The target is the Sin1 middle CRIM domain-containing protein from Digenea, or possibly one domain of it.

Target sequence: MDIIINIPVTLIRSFEFRTTCYLILPHISPNATISELFDQIERAIHGSSAVPPAFKNFTFDALKIRHQAHKAKSGDLLIDLKTEPVQRSNQTLSSLGIVNESEIAVFNLADYIAQRENPKFLW

Starting minibinder sequence: SYGGMSRKELIDFPLEIVQTIFEALAKILPGKTPADIFAMNEDQIDEALDKTGLSKIEKRMVKKQIEALQELLRALDAAQ

Here is the predicted structure of the unmutated complex.
Amino acid sequence: MDIIINIPVTLIRSFEFRTTCYLILPHISPNATISELFDQIERAIHGSSAVPPAFKNFTFDALKIRHQAHKAKSGDLLIDLKTEPVQRSNQTLSSLGIVNESEIAVFNLADYIAQRENPKFLW
Amino acid sequence: SYGGMSRKELIDFPLEIVQTIFEALAKILPGKTPADIFAMNEDQIDEALDKTGLSKIEKRMVKKQIEALQELLRALDAAQ
Repeated sequence: MDIIINIPVTLIRSFEFRTTCYLILPHISPNATISELFDQIERAIHGSSAVPPAFKNFTFDALKIRHQAHKAKSGDLLIDLKTEPVQRSNQTLSSLGIVNESEIAVFNLADYIAQRENPKFLW
Repeated sequence: SYGGMSRKELIDFPLEIVQTIFEALAKILPGKTPADIFAMNEDQIDEALDKTGLSKIEKRMVKKQIEALQELLRALDAAQ
């Protein structure tokens, strides 16, 4: 399949300090699996001089898709706390409704759970 | 550790992030100093990005990066 998509990514290093870095994953197949997506994210992180070193020595193991309908709390940066984060799997991007320019937030699962159970800030 | 960071990394963490991101932004916005980037309001950010050759999605993500960096710097200022 020759269809390719671009995926804007928000890397969340710290929910508590709102420490983020932004990148775009180019040339992604919608038939890629979520595991393959995480591999591409890791390669992009380590291959970019625009990504601070603090992000390169960190485990990004969960993601959530940001949809316009999921901006329920305070605007365009909210992560919907009602659904479980997506982890590595054989599900494809297309099966999860990820299309060209779908924005995703990528973070550490344990940090997300801690934030969810003791929220100090809206996200 | 806190997300794989040593004690030194925790102390220097925001400054390293700030410097790395400013250096990348300076390549995108030639002629803008770090002070210029920090001082820009939304209209000035939009105007500066419109002068680039970036695509619509690239401009949106760079704008988010600028705003996130400005917010981090303001938070660091407010801390001391």

All structures and binding effects described here are computed predictions, not measurements.

Step 1 makes the mutation I21Y in helix 1 of the starting binder, our first reference, where isoleucine rests against target P52. The variant is predicted to bind far more weakly. It has no reliable bound pose, perhaps because the aromatic ring is too bulky for this site.

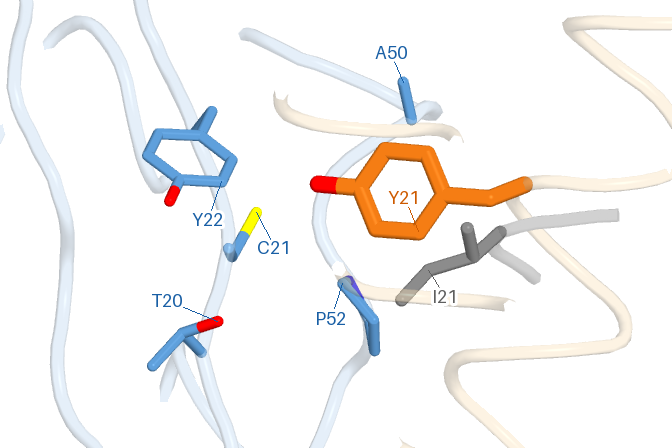
Binder I21Y, with the old side chain in gray, the new one in orange, and target T20, C21, Y22, A50 and P52 in blue. These views use one predicted model apiece and draw its polar contacts as dashes; the description keeps to bonds found in a majority of the models.

Step 2 tries E58P in helix 4, where the glutamate lies against target I24. This is expected to hurt. Proline only grazes I24, and binder I57 loses target P8. Proline restricts the backbone and lacks an amide hydrogen, so it may distort this stretch of helix.

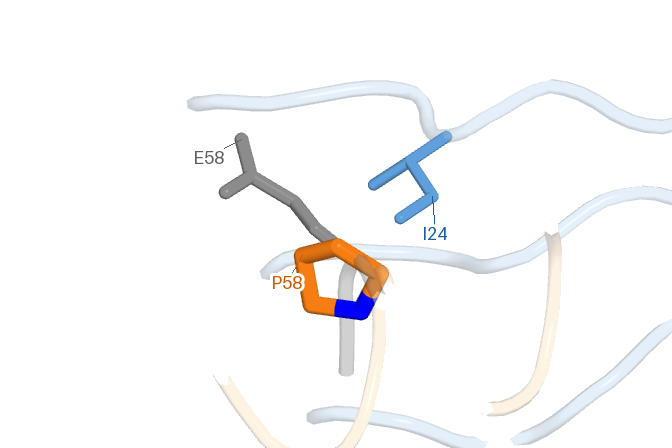
Binder E58P beside target I24.

Step 3 pairs I21R with M61I. The isoleucine touches target P52, while the methionine, in helix 4, spans target P8, Y22 and I24. Predicted binding is much weaker, and the binder cannot be placed with confidence. A charge beside P52 or a β-branched residue in the helix could each be responsible.

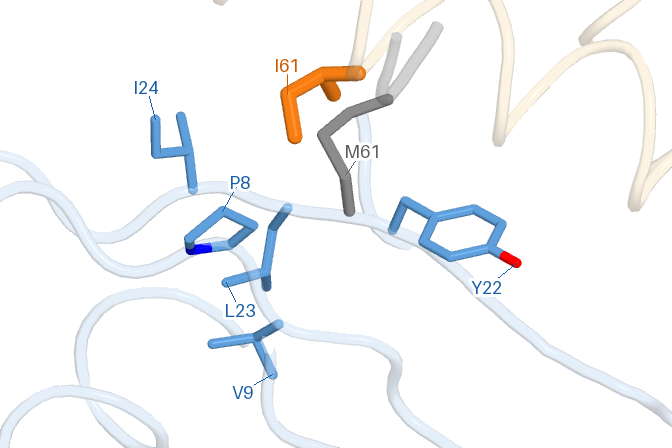
Binder M61I near target P8, Y22 and I24.

Step 4 combines E16F and Q65L. Binder E16, in helix 1, touches target P53; binder Q65, in helix 4, lies against target Y22 and hydrogen-bonds to its backbone. Together the mutations are expected to hurt badly. No dependable pose emerges. Leucine cannot make that hydrogen bond, but the phenylalanine may also contribute.

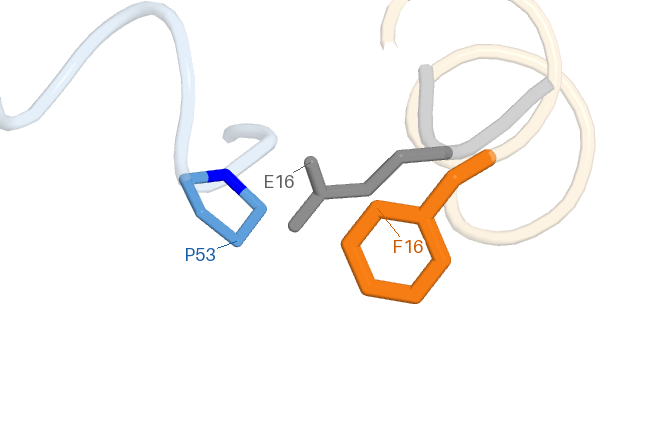
Binder E16F near target P53, with the variant overlaid on the earlier design's pose.

Step 5 introduces I57L in helix 4, where isoleucine contacts target P8, I24 and E101. This design is predicted to bind more tightly and becomes the reference. Leucine has the same partners, so the contacts do not explain the gain. Its shape or its greater preference for helices might.

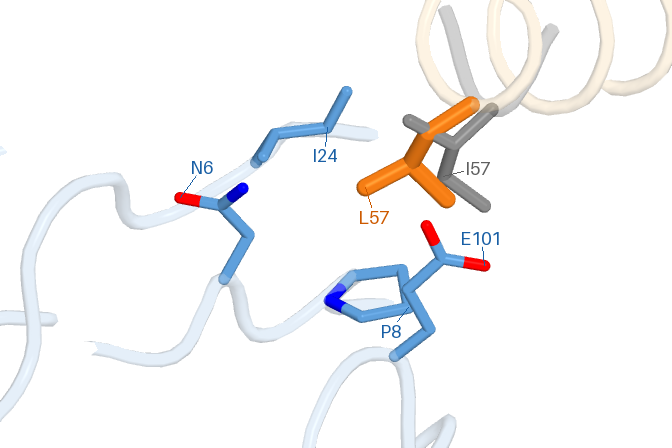
Binder I57L among target N6, P8, I24 and E101.

Step 6 tests M61L, replacing the methionine that covers target P8, Y22 and I24. The mutation is expected to hurt. Leucine keeps P8 and I24 but misses Y22. Binder E58 also loses I24, although binder R60 gains a salt bridge to target E101. Methionine's flexible reach probably suits this broad hydrophobic patch better.

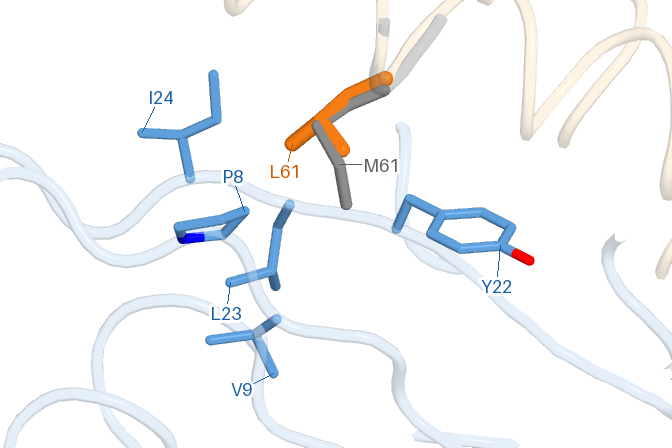
Binder M61L facing target P8, Y22 and I24.

Step 7 joins I21Q with E67Y. The isoleucine sits on target P52, and the glutamate, in helix 4, only brushes target S74 and G75. Tighter binding is predicted, so both mutations enter the reference. Binder Q21 keeps P52, adds target C21 and hydrogen-bonds to the backbone of target T20, while binder Y67 has no stable partner. The pose shifts, bringing binder I11 onto target W123 and binder F13 and P14 onto target F17. Satisfying a backbone polar group is a plausible benefit, but neither mutation is tested alone.

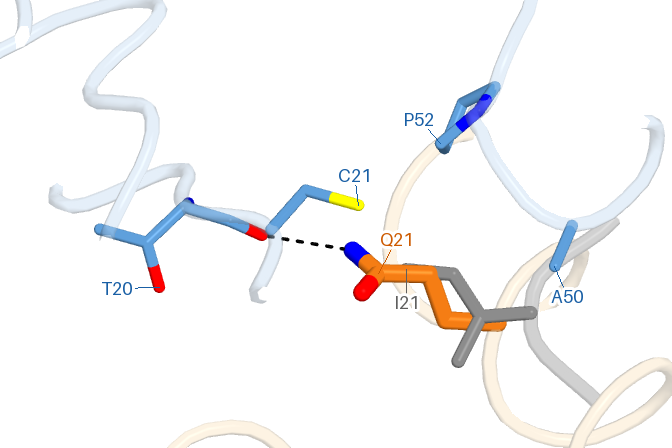
Binder I21Q with target T20, C21, A50 and P52.

Step 8 makes Y67I, replacing a tyrosine with no lasting target contact. The variant is predicted to bind more weakly. Isoleucine finds no stable partner either, yet binder Q21 loses target C21 and binder E71 loses its salt bridge to target R18. Position 67 seems to matter indirectly, in a way its own contacts do not explain.

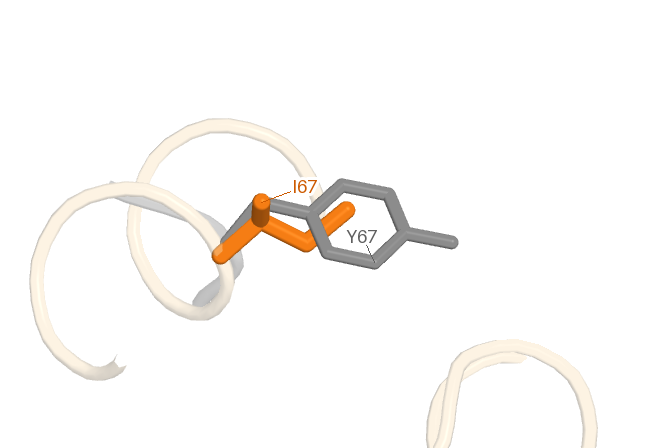
Binder Y67I, with no target residue close enough to draw.

Step 9 brings together Y2A and M61H. Binder Y2, in a loop, grazes target E16, and binder M61 lies across target P8, Y22 and I24. The pair is expected to hurt greatly, and the bound arrangement becomes uncertain. A polar ring may suit the hydrophobic patch poorly, though the effect of Y2A cannot be separated out.

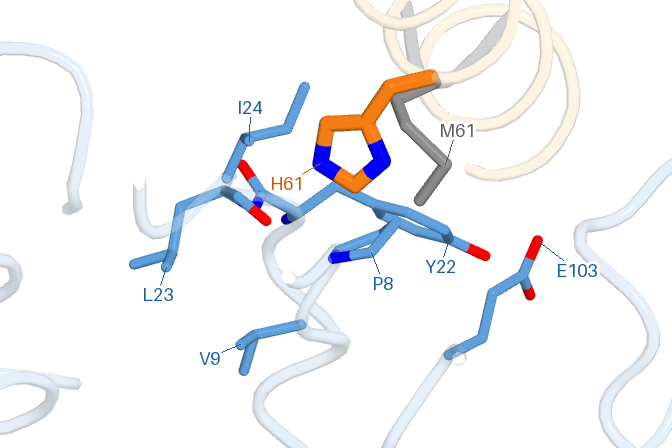
Binder M61H near target P8, Y22, I24 and E103.

Step 10 applies L10A in helix 1 and A75G in helix 4. The leucine touches target F17 and its backbone hydrogen-bonds to target W123; the alanine skims target R18 and W123. Binding is predicted to weaken. Binder A10 hardly reaches F17, and binder G75 makes no consistent contact. Binder I11 and Q21 lose target W123 and C21, respectively. Reduced packing or a helix loosened by glycine could account for the result.

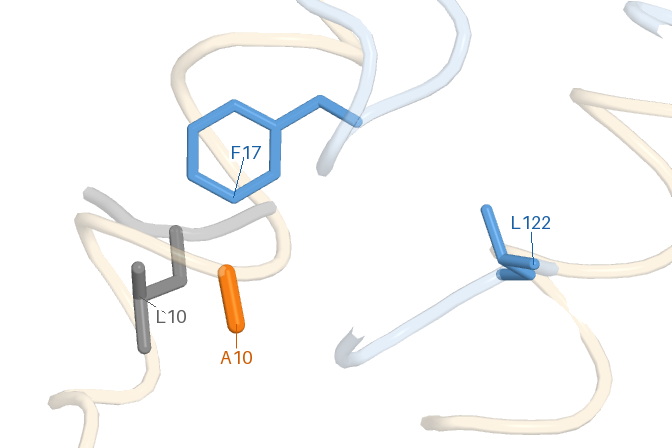
Binder L10A with target F17 and L122.

Step 11 makes T20Q and Q21L. Both old residues touch target P52, and the glutamine also contacts target C21 and bonds to the backbone of target T20. This design is predicted to bind much more weakly. Binder Q20 adds target P53 and a hydrogen bond to the backbone of target A54, while binder L21 adds target F55 but loses the backbone bond. Binder I11, F13 and I17 also lose contacts. These losses may outweigh the gains, with neither mutation singled out.

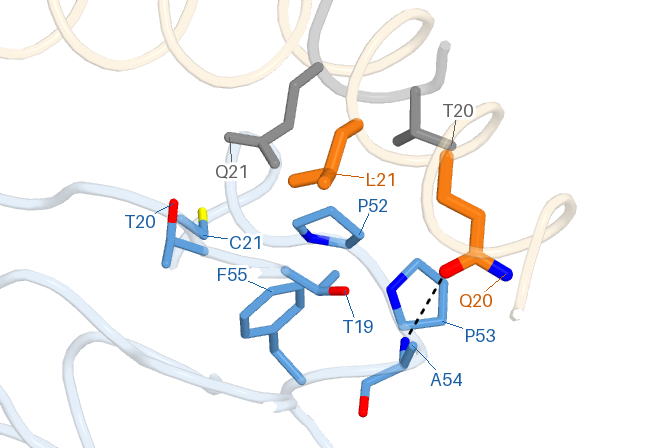
Binder T20Q and Q21L near target T20, C21, P52, P53, A54 and F55.

Step 12 tries Y2L at the loop tyrosine that brushes target E16. Predicted binding is essentially unchanged, and the reference stays. Leucine makes only glancing contact with target L122, consistent with a peripheral position.

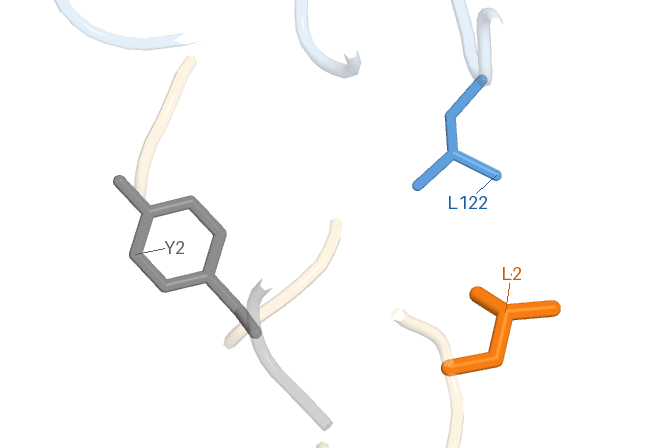
Binder Y2L near target L122, with the old binder overlaid on the new pose.

Step 13 introduces K64W in helix 4, where lysine lies along target Y22 and forms a salt bridge with target E103. This is expected to hurt severely. No trustworthy pose remains. Tryptophan cannot supply the positive charge, and its bulk may crowd Y22.

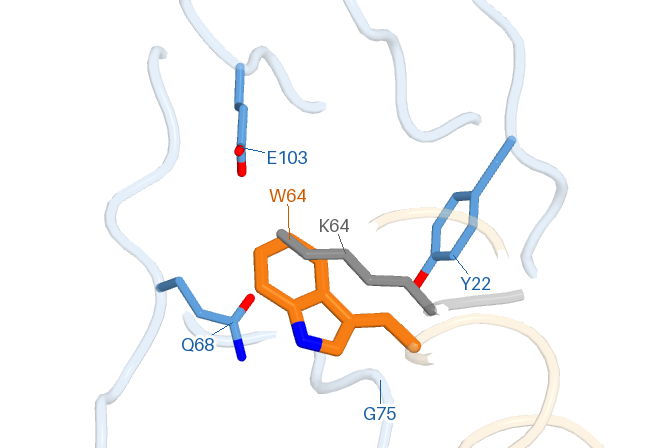
Binder K64W among target Y22, Q68, G75 and E103.

Step 14 combines Y2W with L76Y. The tyrosine lightly touches target E16, and the leucine, in helix 4, rests on target W123. The prediction is for weaker binding. Binder W2 settles against target F17 and R18, but binder Y76 holds no stable contact, and binder I11, F13 and Q21 lose packing. Losing the leucine's contact may be costly, or the tryptophan may disturb helix 1.

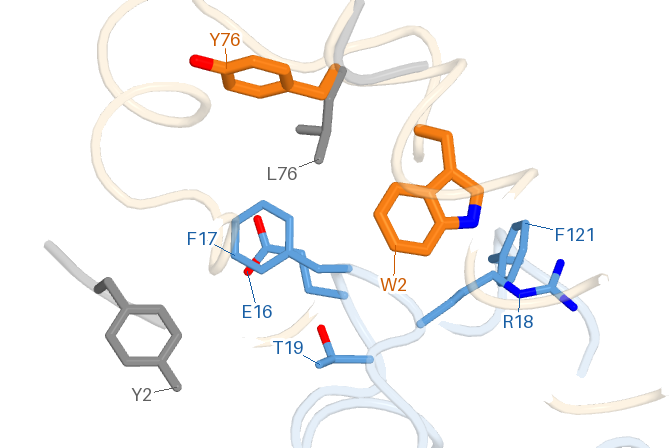
Binder Y2W and L76Y with target E16, F17, R18, T19 and F121, the old binder overlaid on the new pose.

Step 15 makes E71Q in helix 4, where glutamate lies against target R18 in a salt bridge. The mutation is expected to hurt. Glutamine bonds instead to the backbone of target G75, and binder Q21 loses target C21. Because the side chain hardly changes size, the lost charge is the likely cause.

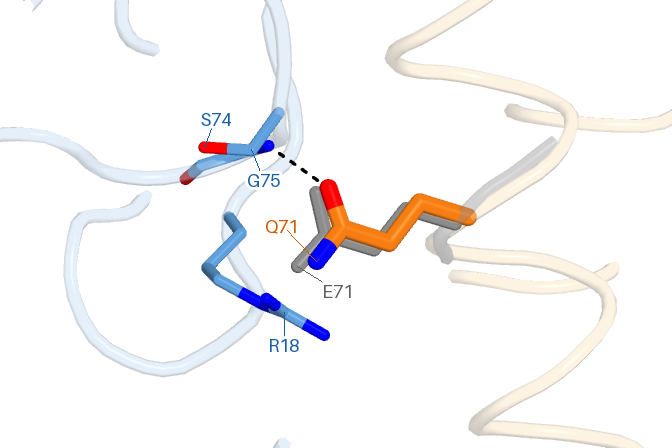
Binder E71Q with target R18, S74 and G75.

Step 16 tests P14E in helix 1, where proline contacts target F17 and W123. It is expected to help, and the variant becomes the reference. Glutamate keeps F17 and trades W123 for packing and a hydrogen bond with target T19. Binder Q65 gains bonds to the backbone of target T20 and Y22, and binder E71 to target S74, though binder I11, F13 and I17 lose some packing. The gain may reflect these bonds, the removal of proline from a helix, or both.

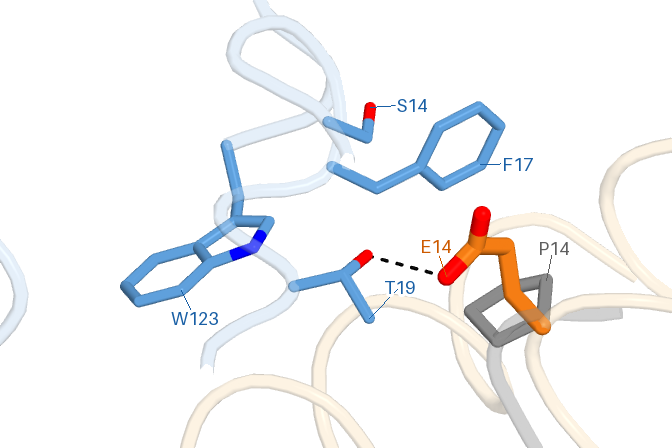
Binder P14E among target S14, F17, T19 and W123.

The best design overall carries P14E, I21Q, I57L and E67Y, and is predicted to bind far more tightly than the start.

Final sequence: SYGGMSRKELIDFELEIVQTQFEALAKILPGKTPADIFAMNEDQIDEALDKTGLSKLEKRMVKKQIYALQELLRALDAAQ

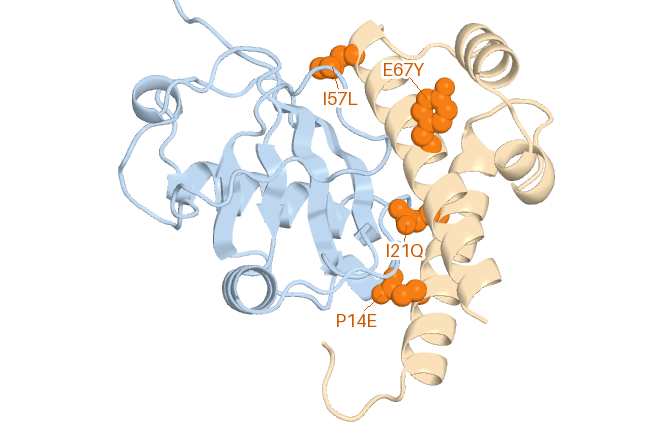
The final complex, with the target pale blue, the binder pale orange and the side chains that differ from the start as orange spheres.

For this target, the predictions favor a binder whose helices 1 and 4 combine hydrophobic packing with well-placed polar groups. On helix 4, they favor leucine at 57 and methionine at 61 over the patch around target P8, Y22 and I24, and lysine at 64 opposite target E103. Glutamate is preferred to glutamine at 71. Binder Q65 bonds to the target backbone, although weaker-predicted variants make those bonds too, and binder L72, A75 and L76 cover target F17, L122 and W123.

On helix 1, the predictions favor glutamate at 14 beside target T19, with binder I17, T20 and A24 covering the surface around target A50, P52 and A54. Glutamine at 21, which both packs and bonds to backbone, is favored in combination with tyrosine at 67. They disfavor large aromatic residues at binder positions 21 and 64, proline at 14 and 58, and a shorter side chain at 61.